# Mutating an antibody against the phosphocarrier protein HPr

Our target is HPr from Eubacteriales, a small phosphocarrier protein of the kind bacteria use in sugar uptake. Our site combines hydrophobic helical residues with neighboring strands and loops that offer polar groups.

Here is the target: MTIERQVKLEKLTQVCDFVNLASKYSCDVKVKSNDHVVDGKSILGILTLSLWKPVTVSASGEDAEEFVAQLEPFRPQ

And here is the starting antibody Fv: VH: EVQLQESGPGLVKPSQSLSLTCTVTGYSITSGDFFNWLRQLPGNKLEWMGYITSEGLTMYNPSLKRRISITRDTSKNQFFLQLNSVTTEDTATYYCARYVVRGGSLEVYWGQGTSVTVSS VL: DIQMTQTTSSLSASLGDRVTISCRASQDISNLLNWYQQKPDGTVKLLIYYASNLRSGVPSRFSGSGSGTDYSLTISNLDQDDIATYFCQQTYSEPLTFGGGTKLEIK

Here is the predicted structure of the unmutated complex.
């Protein structure tokens, strides 16, 4: 089962916090912007995206629901 | 112009620790910077060892994770490699490199490389 | 870990030739691929980032192409200065792995 959420990752500190959080979970995490998909557990990968606007987080795996439940700090305004 | 210079001992005994310094000149610290250590093993084998970000977060190659530490001193514009418990298989040319990610572009600056031999 | 493969380890060509160096990833890397030139003295420079973007100051006779798992570096009008070893690197996911390199020699 795949769960998607919008998040805002404007600053390097937010990207680092997101990756640290995602790395605690075994689920597969992807981050998308436009047509580009990157590994949600890669700081360098995420920084290649256009981060001035919200991006889509995709999570799949057994603990995906637990992971997504922790995304409130990254919620778009 | 951005320059990176590796320095440290060229010879290390097995079971000891390898310590290298990368000195960076000609740049101002900005977000999006990744300060990398890489090495070139015999046979042209380039291996990414890890990086430390401008925010101080580290990422290491899992093959080295128990033995590697990357740290920095922002006041000296330097970052450091420590590799513990070395063997002859750690003999390589070591490079530092700065990756700069800005608005959909990437710049990469490499140091000159420093040769390290692990031998009795 | 993502494996990067450059099947051609050595390539010999003449001045003015056009050569193509291949790089294959073990999975889709979403065009997050760099090409580097390593000169005989050991100095390394970035040529191409994100598969096809030419770094500022690199001659336009260098070009990159590909997508998904298959990528190429093309060097047109080979010059003596192009004697080097060429490496690909993926930046899609840590660890940031490299291909085995392709050494270019001029006949």
């Amino acid at each position: 089962m795949t769960i998607e959420r919008q998040v805002k990752l404007e600053k390097l500190t937010q990207v680092c916090d997101f990756v640290n959080l995602a790395s605690k979970y075994s689920c597969d995490v992807k981050v998308k912007s436009n047509d580009h998909v990157v590994d949600g557990k890669s700081i360098l990968g995420i920084l290649t995206l256009s981060l001035w606007k919200p991006v889509t987080v995709s999570a799949s795996g057994e603990d995906a629901e637990e992971f997504v439940a922790q995304l409130e700090p990254f919620r778009p305004q | 112009e951005v320059q990176l210079q590796e320095s440290g001992p060229g010879l290390v005994k097995p079971s000891q620790s390898l310590s290298l310094t990368c000195t960076v000149t000609g740049y101002s610290i900005t977000s999006g910077d990744f300060f990398n250590w890489l090495r070139q093993l015999p046979g042209n084998k380039l291996e990414w060892m890890g990086y430390i970000t401008s925010e101080g977060l580290t990422m290491y190659n899992p093959s080295l994770k128990r033995r590697i530490s990357i740290t920095r001193d922002t006041s000296k514009n330097q970052f450091f490699l420590q590799l513990n418990s070395v063997t002859t298989e750690d003999t390589a040319t070591y490079y530092c490199a700065r990756y700069v990610v800005r608005g959909g572009s990437l710049e990469v600056y490499w140091g000159q490389g420093t040769s390290v031999t692990v031998s009795s | 870990d993502i494996q990067m493969t450059q099947t051609t380890s050595s390539l010999s060509a003449s001045l003015g030739d056009r050569v193509t160096i291949s790089c294959r990833a073990s999975q889709d890397i979403s065009n997050l691929l760099n090409w580097y030139q390593q000169k005989p003295d050991g100095t390394v420079k970035l040529l191409i980032y994100y598969a096809s973007n030419l770094r500022s100051g690199v001659p336009s006779r260098f070009s990159g192409s590909g997508s998904g798992t298959d990528y190429s570096l093309t060097i047109s009008n080979l010059d003596q200065d192009d004697i080097a070893t060429y490496f690909c690197q993926q930046t899609y996911s840590e660890p940031l792995t490299f291909g085995g390199g392709t050494k270019l020699e001029i006949k």

Numbering runs sequentially along each chain. I label antibody residues heavy or light, and unlabeled residues belong to HPr. Every structure and binding effect I describe comes from a structure prediction model, with nothing measured at the bench. A script picks the mutations and applies them to the best design so far, which I call the parent sequence.

## Light Y50H

We begin in CDR-L2, where light Y50 rests against T48. Histidine here is computed to be neutral, so we keep the parent sequence. The smaller ring still meets T48, which may be why little changes.

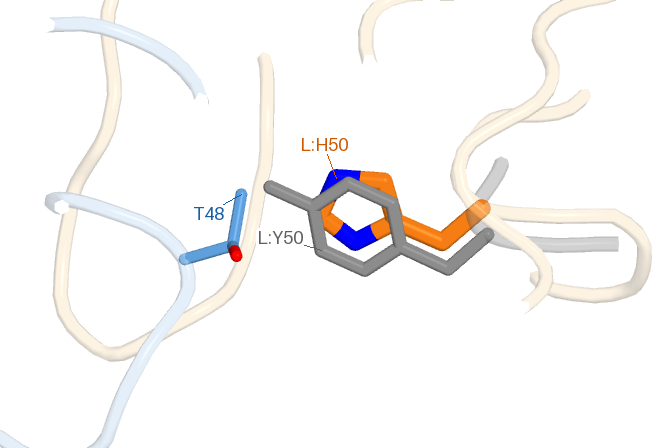
Light Y50H beside T48, with the old side chain gray, the new one orange and target residues blue. Here and below, any dashes link polar atoms that lie close in one sampled model; a bond that most other predictions lack is treated as absent in the text.

## Heavy F34L, heavy T53N and light L32D

Heavy F34 lies across I43, L44 and L47, heavy T53 grazes I43, and light L32 touches T48. This mutant is far less likely to bind, by the model, and is dropped. No reliable pose emerges. Shrinking the ring or putting a charge beside T48 could be costly, but we cannot separate the effects.

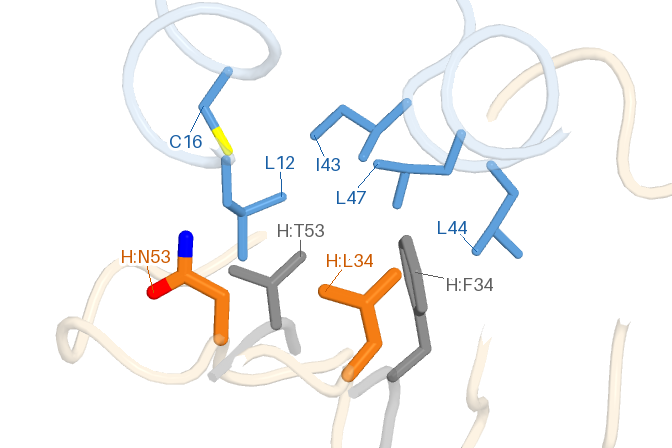
Heavy F34L and heavy T53N near I43, L44 and L47.

## Light Y50I, Y92W and E94V

Light Y50 contacts T48. Light Y92 hydrogen bonds to K30 and lies against V38 and D39, while light E94 hydrogen bonds to S42. The combination is expected to reduce affinity sharply, and the parent sequence stays. The model cannot place this mutant confidently, perhaps because two hydrogen-bonding side chains are replaced together.

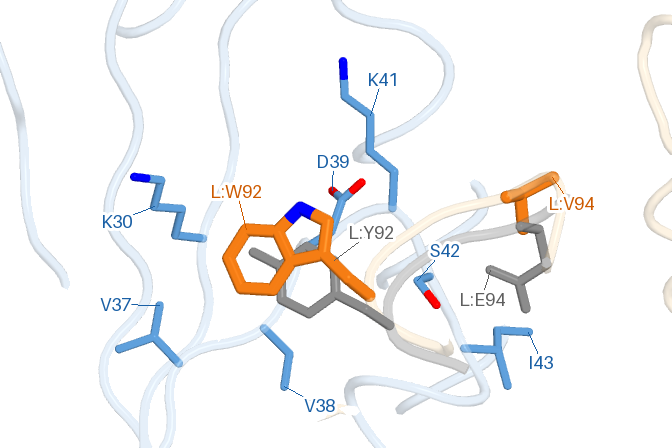
Light Y92W and light E94V near K30, V38, D39 and S42.

## Heavy G32Y

In CDR-H1, heavy G32 has no side chain and only brushes L12. Tyrosine is computed to be favorable and enters the parent sequence. It reaches L47, probably covering hydrophobic surface that glycine leaves open.

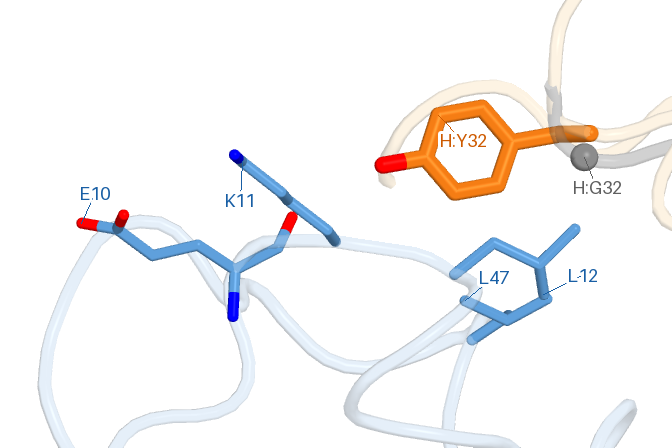
Heavy G32Y with E10, K11, L12 and L47.

## Heavy Y32K, F34M and Y51S

Here three rings are replaced: heavy Y32 on L47, heavy F34 on I43, L44 and L47, and heavy Y51 at the fringe of I43 and L44. The result is computed to be strongly unfavorable, so we discard it. Without a trustworthy pose, I can only suggest that flexible or polar replacements cover this hydrophobic helix poorly.

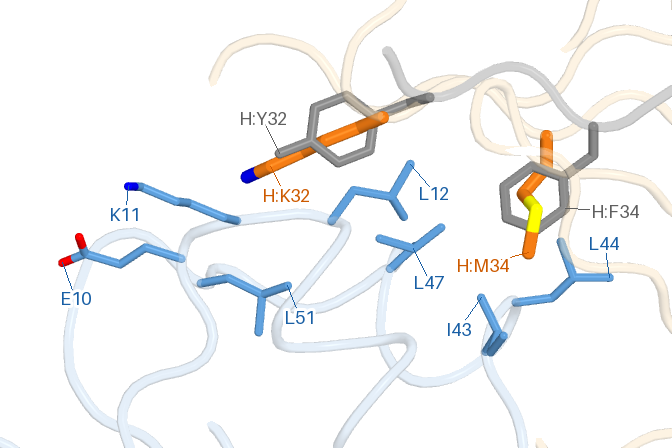
Heavy F34M and heavy Y32K near L12, I43, L44 and L47.

## Heavy Y32F, light L32V and light L96S

Heavy Y32 meets L47, light L32 meets H36 and T48, and light L96 sits against L44. These mutations are expected to reduce affinity and are not kept.

Heavy F32 touches both L12 and L47, but light V32 retains only T48, light S96 has no stable contact, and light E94 loses its hydrogen bond to S42. The light-chain losses plausibly outweigh the added contact.

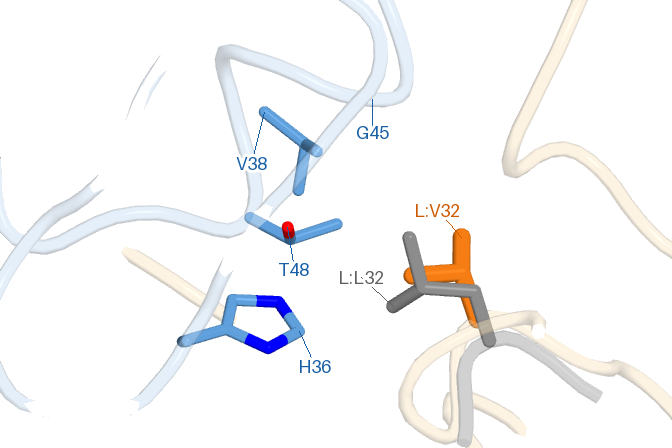
Light L32V with H36, V38, G45 and T48.

## Heavy Y99R

Heavy Y99, in CDR-H3, makes only glancing contact with L44. With arginine, the antibody is much less likely to bind, by the model, so tyrosine stays. The predicted pose is unreliable. A charge near L44 may be poorly tolerated, or the ring may support the antibody's own loops.

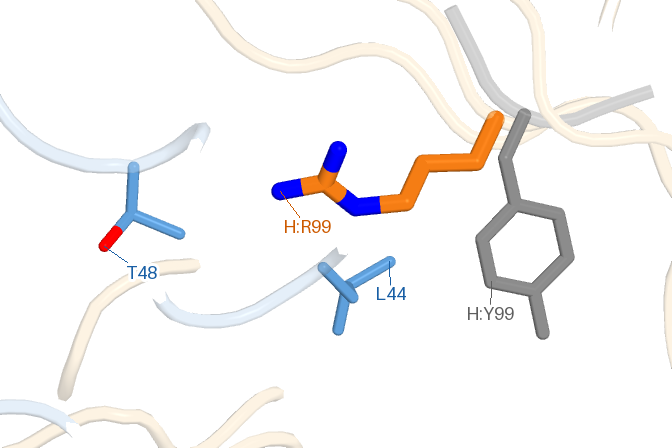
Heavy Y99R with L44 and T48.

## Heavy F34V, light Y50H and light Y92K

Heavy F34 spans I43, L44 and L47, and light Y50 touches T48. Light Y92 lies on V38 and D39, hydrogen bonding to K30 and, through its backbone, to S42. This mutant is computed to be highly unfavorable and is set aside.

Heavy V34 keeps only L44, light H50 and light K92 merely skim the target, and light S30 loses its hydrogen bond to the V37 backbone. Heavy Y51 and heavy Y99 settle onto L44, apparently without making up for the losses.

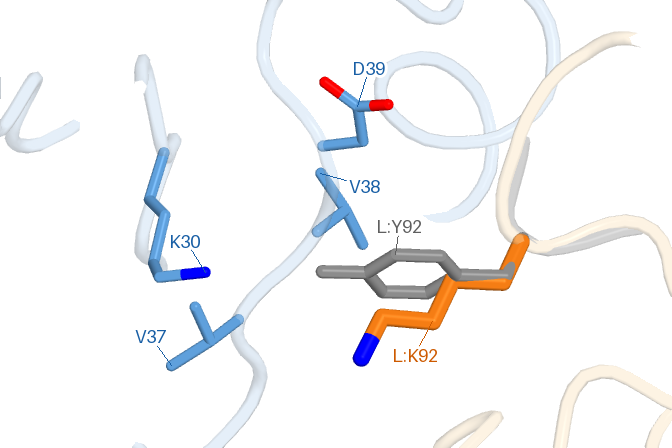
Light Y92K with K30, V37, V38 and D39.

## Heavy T53F

In CDR-H2, heavy T53 now just reaches L12. Phenylalanine is expected to enhance affinity, and we carry it forward. Its ring contacts L12, C16, I43 and L47, although heavy L57 lets go of C16. It seems to fill a hydrophobic space too large for threonine.

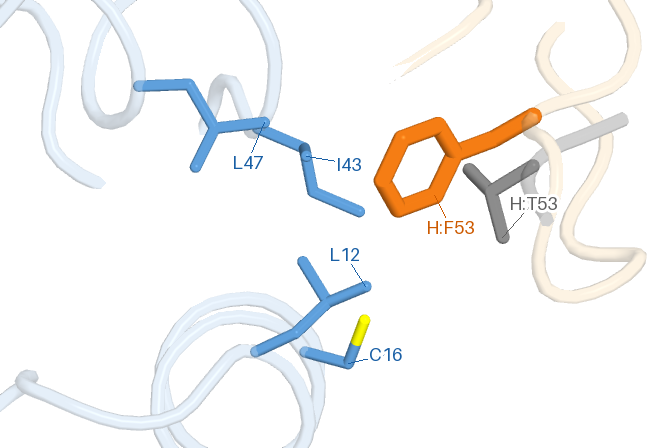
Heavy T53F with L12, C16, I43 and L47.

## Heavy T30S

Heavy T30, in CDR-H1, has no lasting contact with HPr. The mutant is about as likely to bind, by the model, and the parent sequence stands. Serine makes no stable contact either, so the missing methyl group presumably matters little.

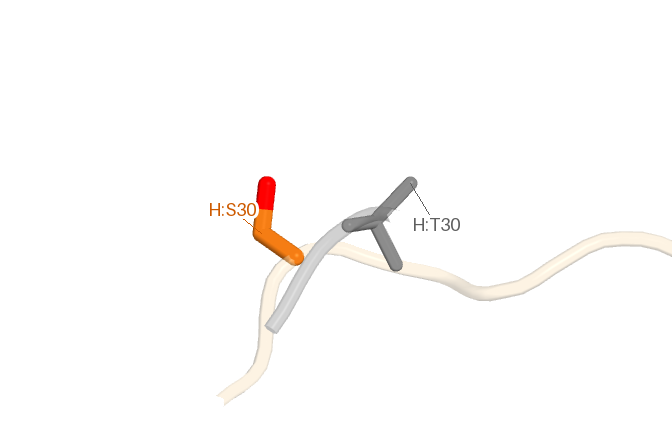
Heavy T30S, with no target residue close enough to draw.

## Heavy F34R, light Y50W and light Y92F

Heavy F34 covers I43, L44 and L47, light Y50 touches T48, and light Y92 rests on V38 and D39. Together these mutations are expected to reduce affinity greatly, and we leave them behind. The model finds no convincing pose. I suspect the arginine facing hydrophobic residues, but it is not tested alone.

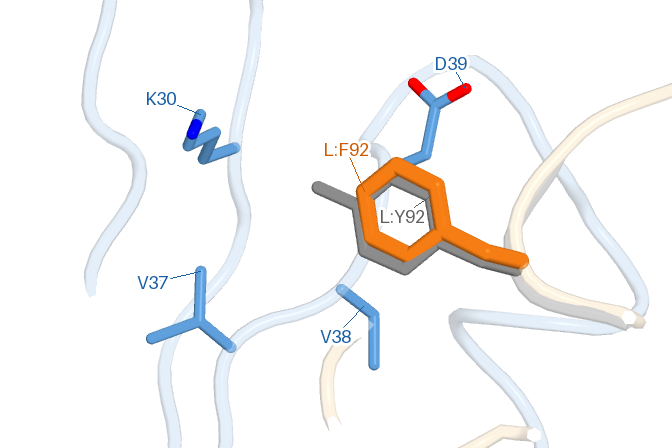
Light Y92F laid onto the earlier design's pose, with K30, V37, V38 and D39.

## Heavy Y51F

Heavy Y51, in CDR-H2, lightly brushes L44. Removing its hydroxyl is expected to leave affinity about the same, so tyrosine remains. Phenylalanine rests against I43, which shows that a new contact need not bring a predicted gain.

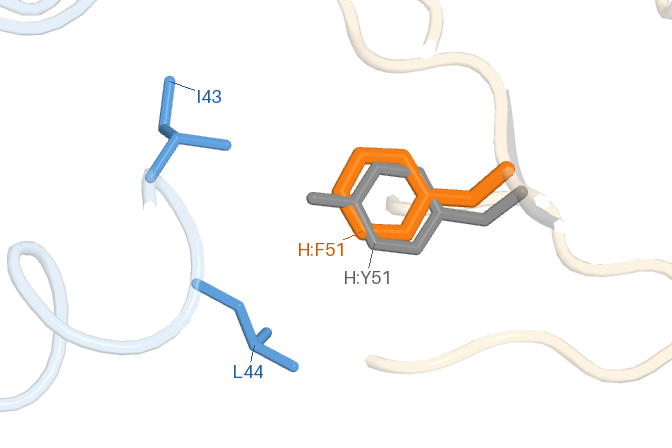
Heavy Y51F with I43 and L44.

## Heavy Y32L, heavy L57Y and light L32N

Heavy Y32 currently touches L12 and L47, heavy L57 touches I43, and light L32 touches T48. This mutant is more likely to bind, by the model, and becomes the parent sequence.

Heavy L32 has no stable contact, heavy Y57 keeps I43, and heavy F53 loses C16. Light N32 takes over the hydrogen bond to the V37 backbone from light S30, which now simply leans on V37, and light Y50 shifts from T48 to H36. An amide suits an exposed strand backbone and may contribute, but no single mutation can take the credit.

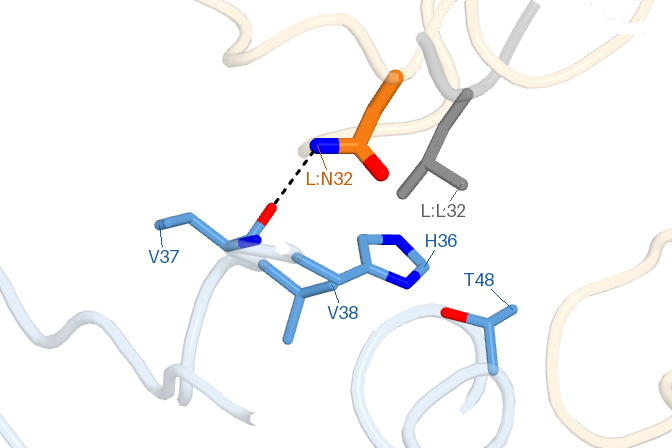
Light L32N with H36, V37, V38 and T48.

## Heavy F34R, heavy F53Y and light S93G

Between them, heavy F34 and heavy F53 cover L12, I43, L44 and L47, while light S93 hydrogen bonds to D39. The set is computed to be very unfavorable and is rejected. There is no dependable pose to inspect. Polar groups on the hydrophobic patch and the loss of the serine hydroxyl could each play a part.

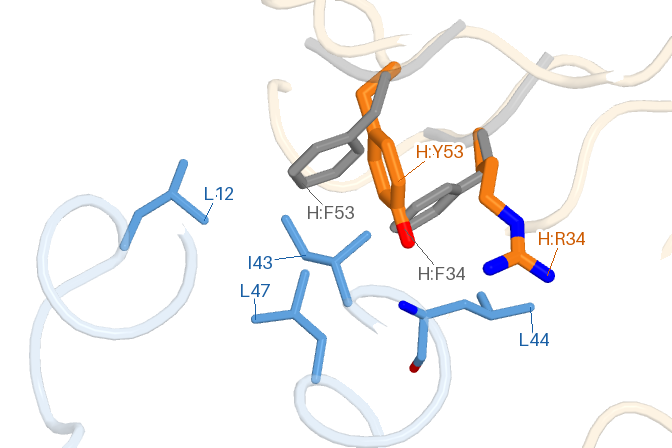
Heavy F53Y and heavy F34R laid onto the earlier design's pose, with L12, I43, L44 and L47.

## Heavy M59R

Heavy M59, in CDR-H2, makes no consistent contact with HPr. Arginine is expected to reduce affinity, so we keep methionine. The new side chain grazes V19 and I43, while heavy F53 loses L47 and light E94 loses its hydrogen bond to S42. That suggests a disturbance spreading across the interface.

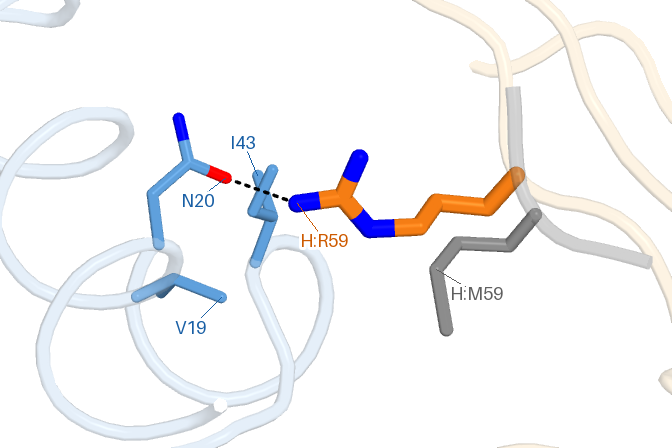
Heavy M59R with V19, N20 and I43.

## Heavy S31D, F35W and E107P

Heavy S31 and heavy F35 sit in CDR-H1, and heavy E107 in CDR-H3, all without steady contact with HPr. The mutant is computed to be roughly neutral, leaving the parent sequence in place. The replacements do not engage the target either, which probably explains the result.

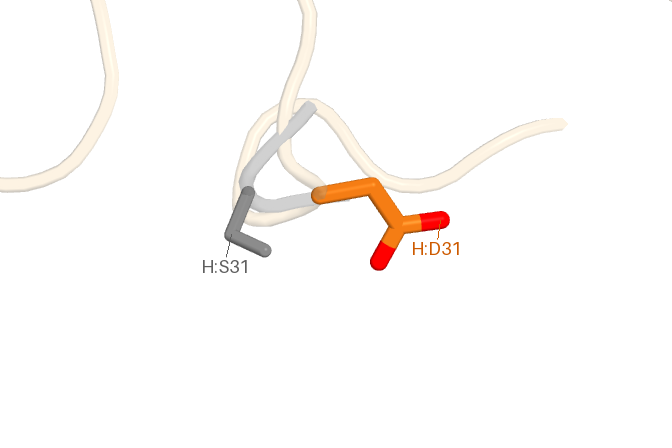
Heavy S31D, with the old binder laid onto the new pose and no target residue close enough to draw.

## The design with heavy G32L, T53F and L57Y, and light L32N

Our best design overall is this one: VH: EVQLQESGPGLVKPSQSLSLTCTVTGYSITSLDFFNWLRQLPGNKLEWMGYIFSEGYTMYNPSLKRRISITRDTSKNQFFLQLNSVTTEDTATYYCARYVVRGGSLEVYWGQGTSVTVSS VL: DIQMTQTTSSLSASLGDRVTISCRASQDISNNLNWYQQKPDGTVKLLIYYASNLRSGVPSRFSGSGSGTDYSLTISNLDQDDIATYFCQQTYSEPLTFGGGTKLEIK

It is far more likely to bind than the starting antibody, by the model, and its interface is predicted with confidence.

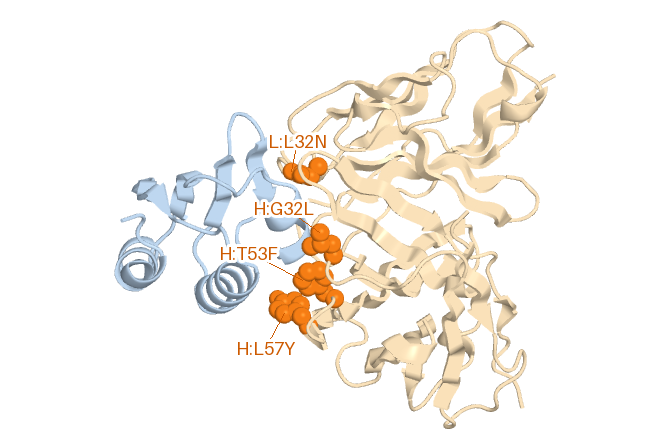
The whole final complex, with HPr pale blue, the antibody pale orange and side chains that differ from the start as orange spheres.

So what does HPr want from a binder? The predictions favor aromatic cover for L12, I43, L44 and L47. Heavy F34 and heavy F53 lie at the center, with heavy Y51 and heavy Y57 on I43, light L96 on L44, and heavy V101 on L47 and T48. Heavy F53 has the support of a single mutation. Every mutant replacing heavy F34 fares far worse, though each carries other mutations too. Tyrosine at heavy position 32 beats glycine, yet the best design does without it.

Around that patch, the predictions favor hydrogen-bonding partners: light N32 for the V37 backbone, light S93 for D39, light E94 for S42, and the backbone of heavy G104 for that of T48. Light Y92 lays a ring over V38 and D39, and light Y50 meets H36.

Finally, the predictions argue against arginine at heavy positions 59 and 99, even though the original residues hardly touch HPr. More tentatively, since the evidence comes from combined mutations, they favor keeping charges and smaller side chains away from the hydrophobic center, and leaving the CDR-L3 contacts intact.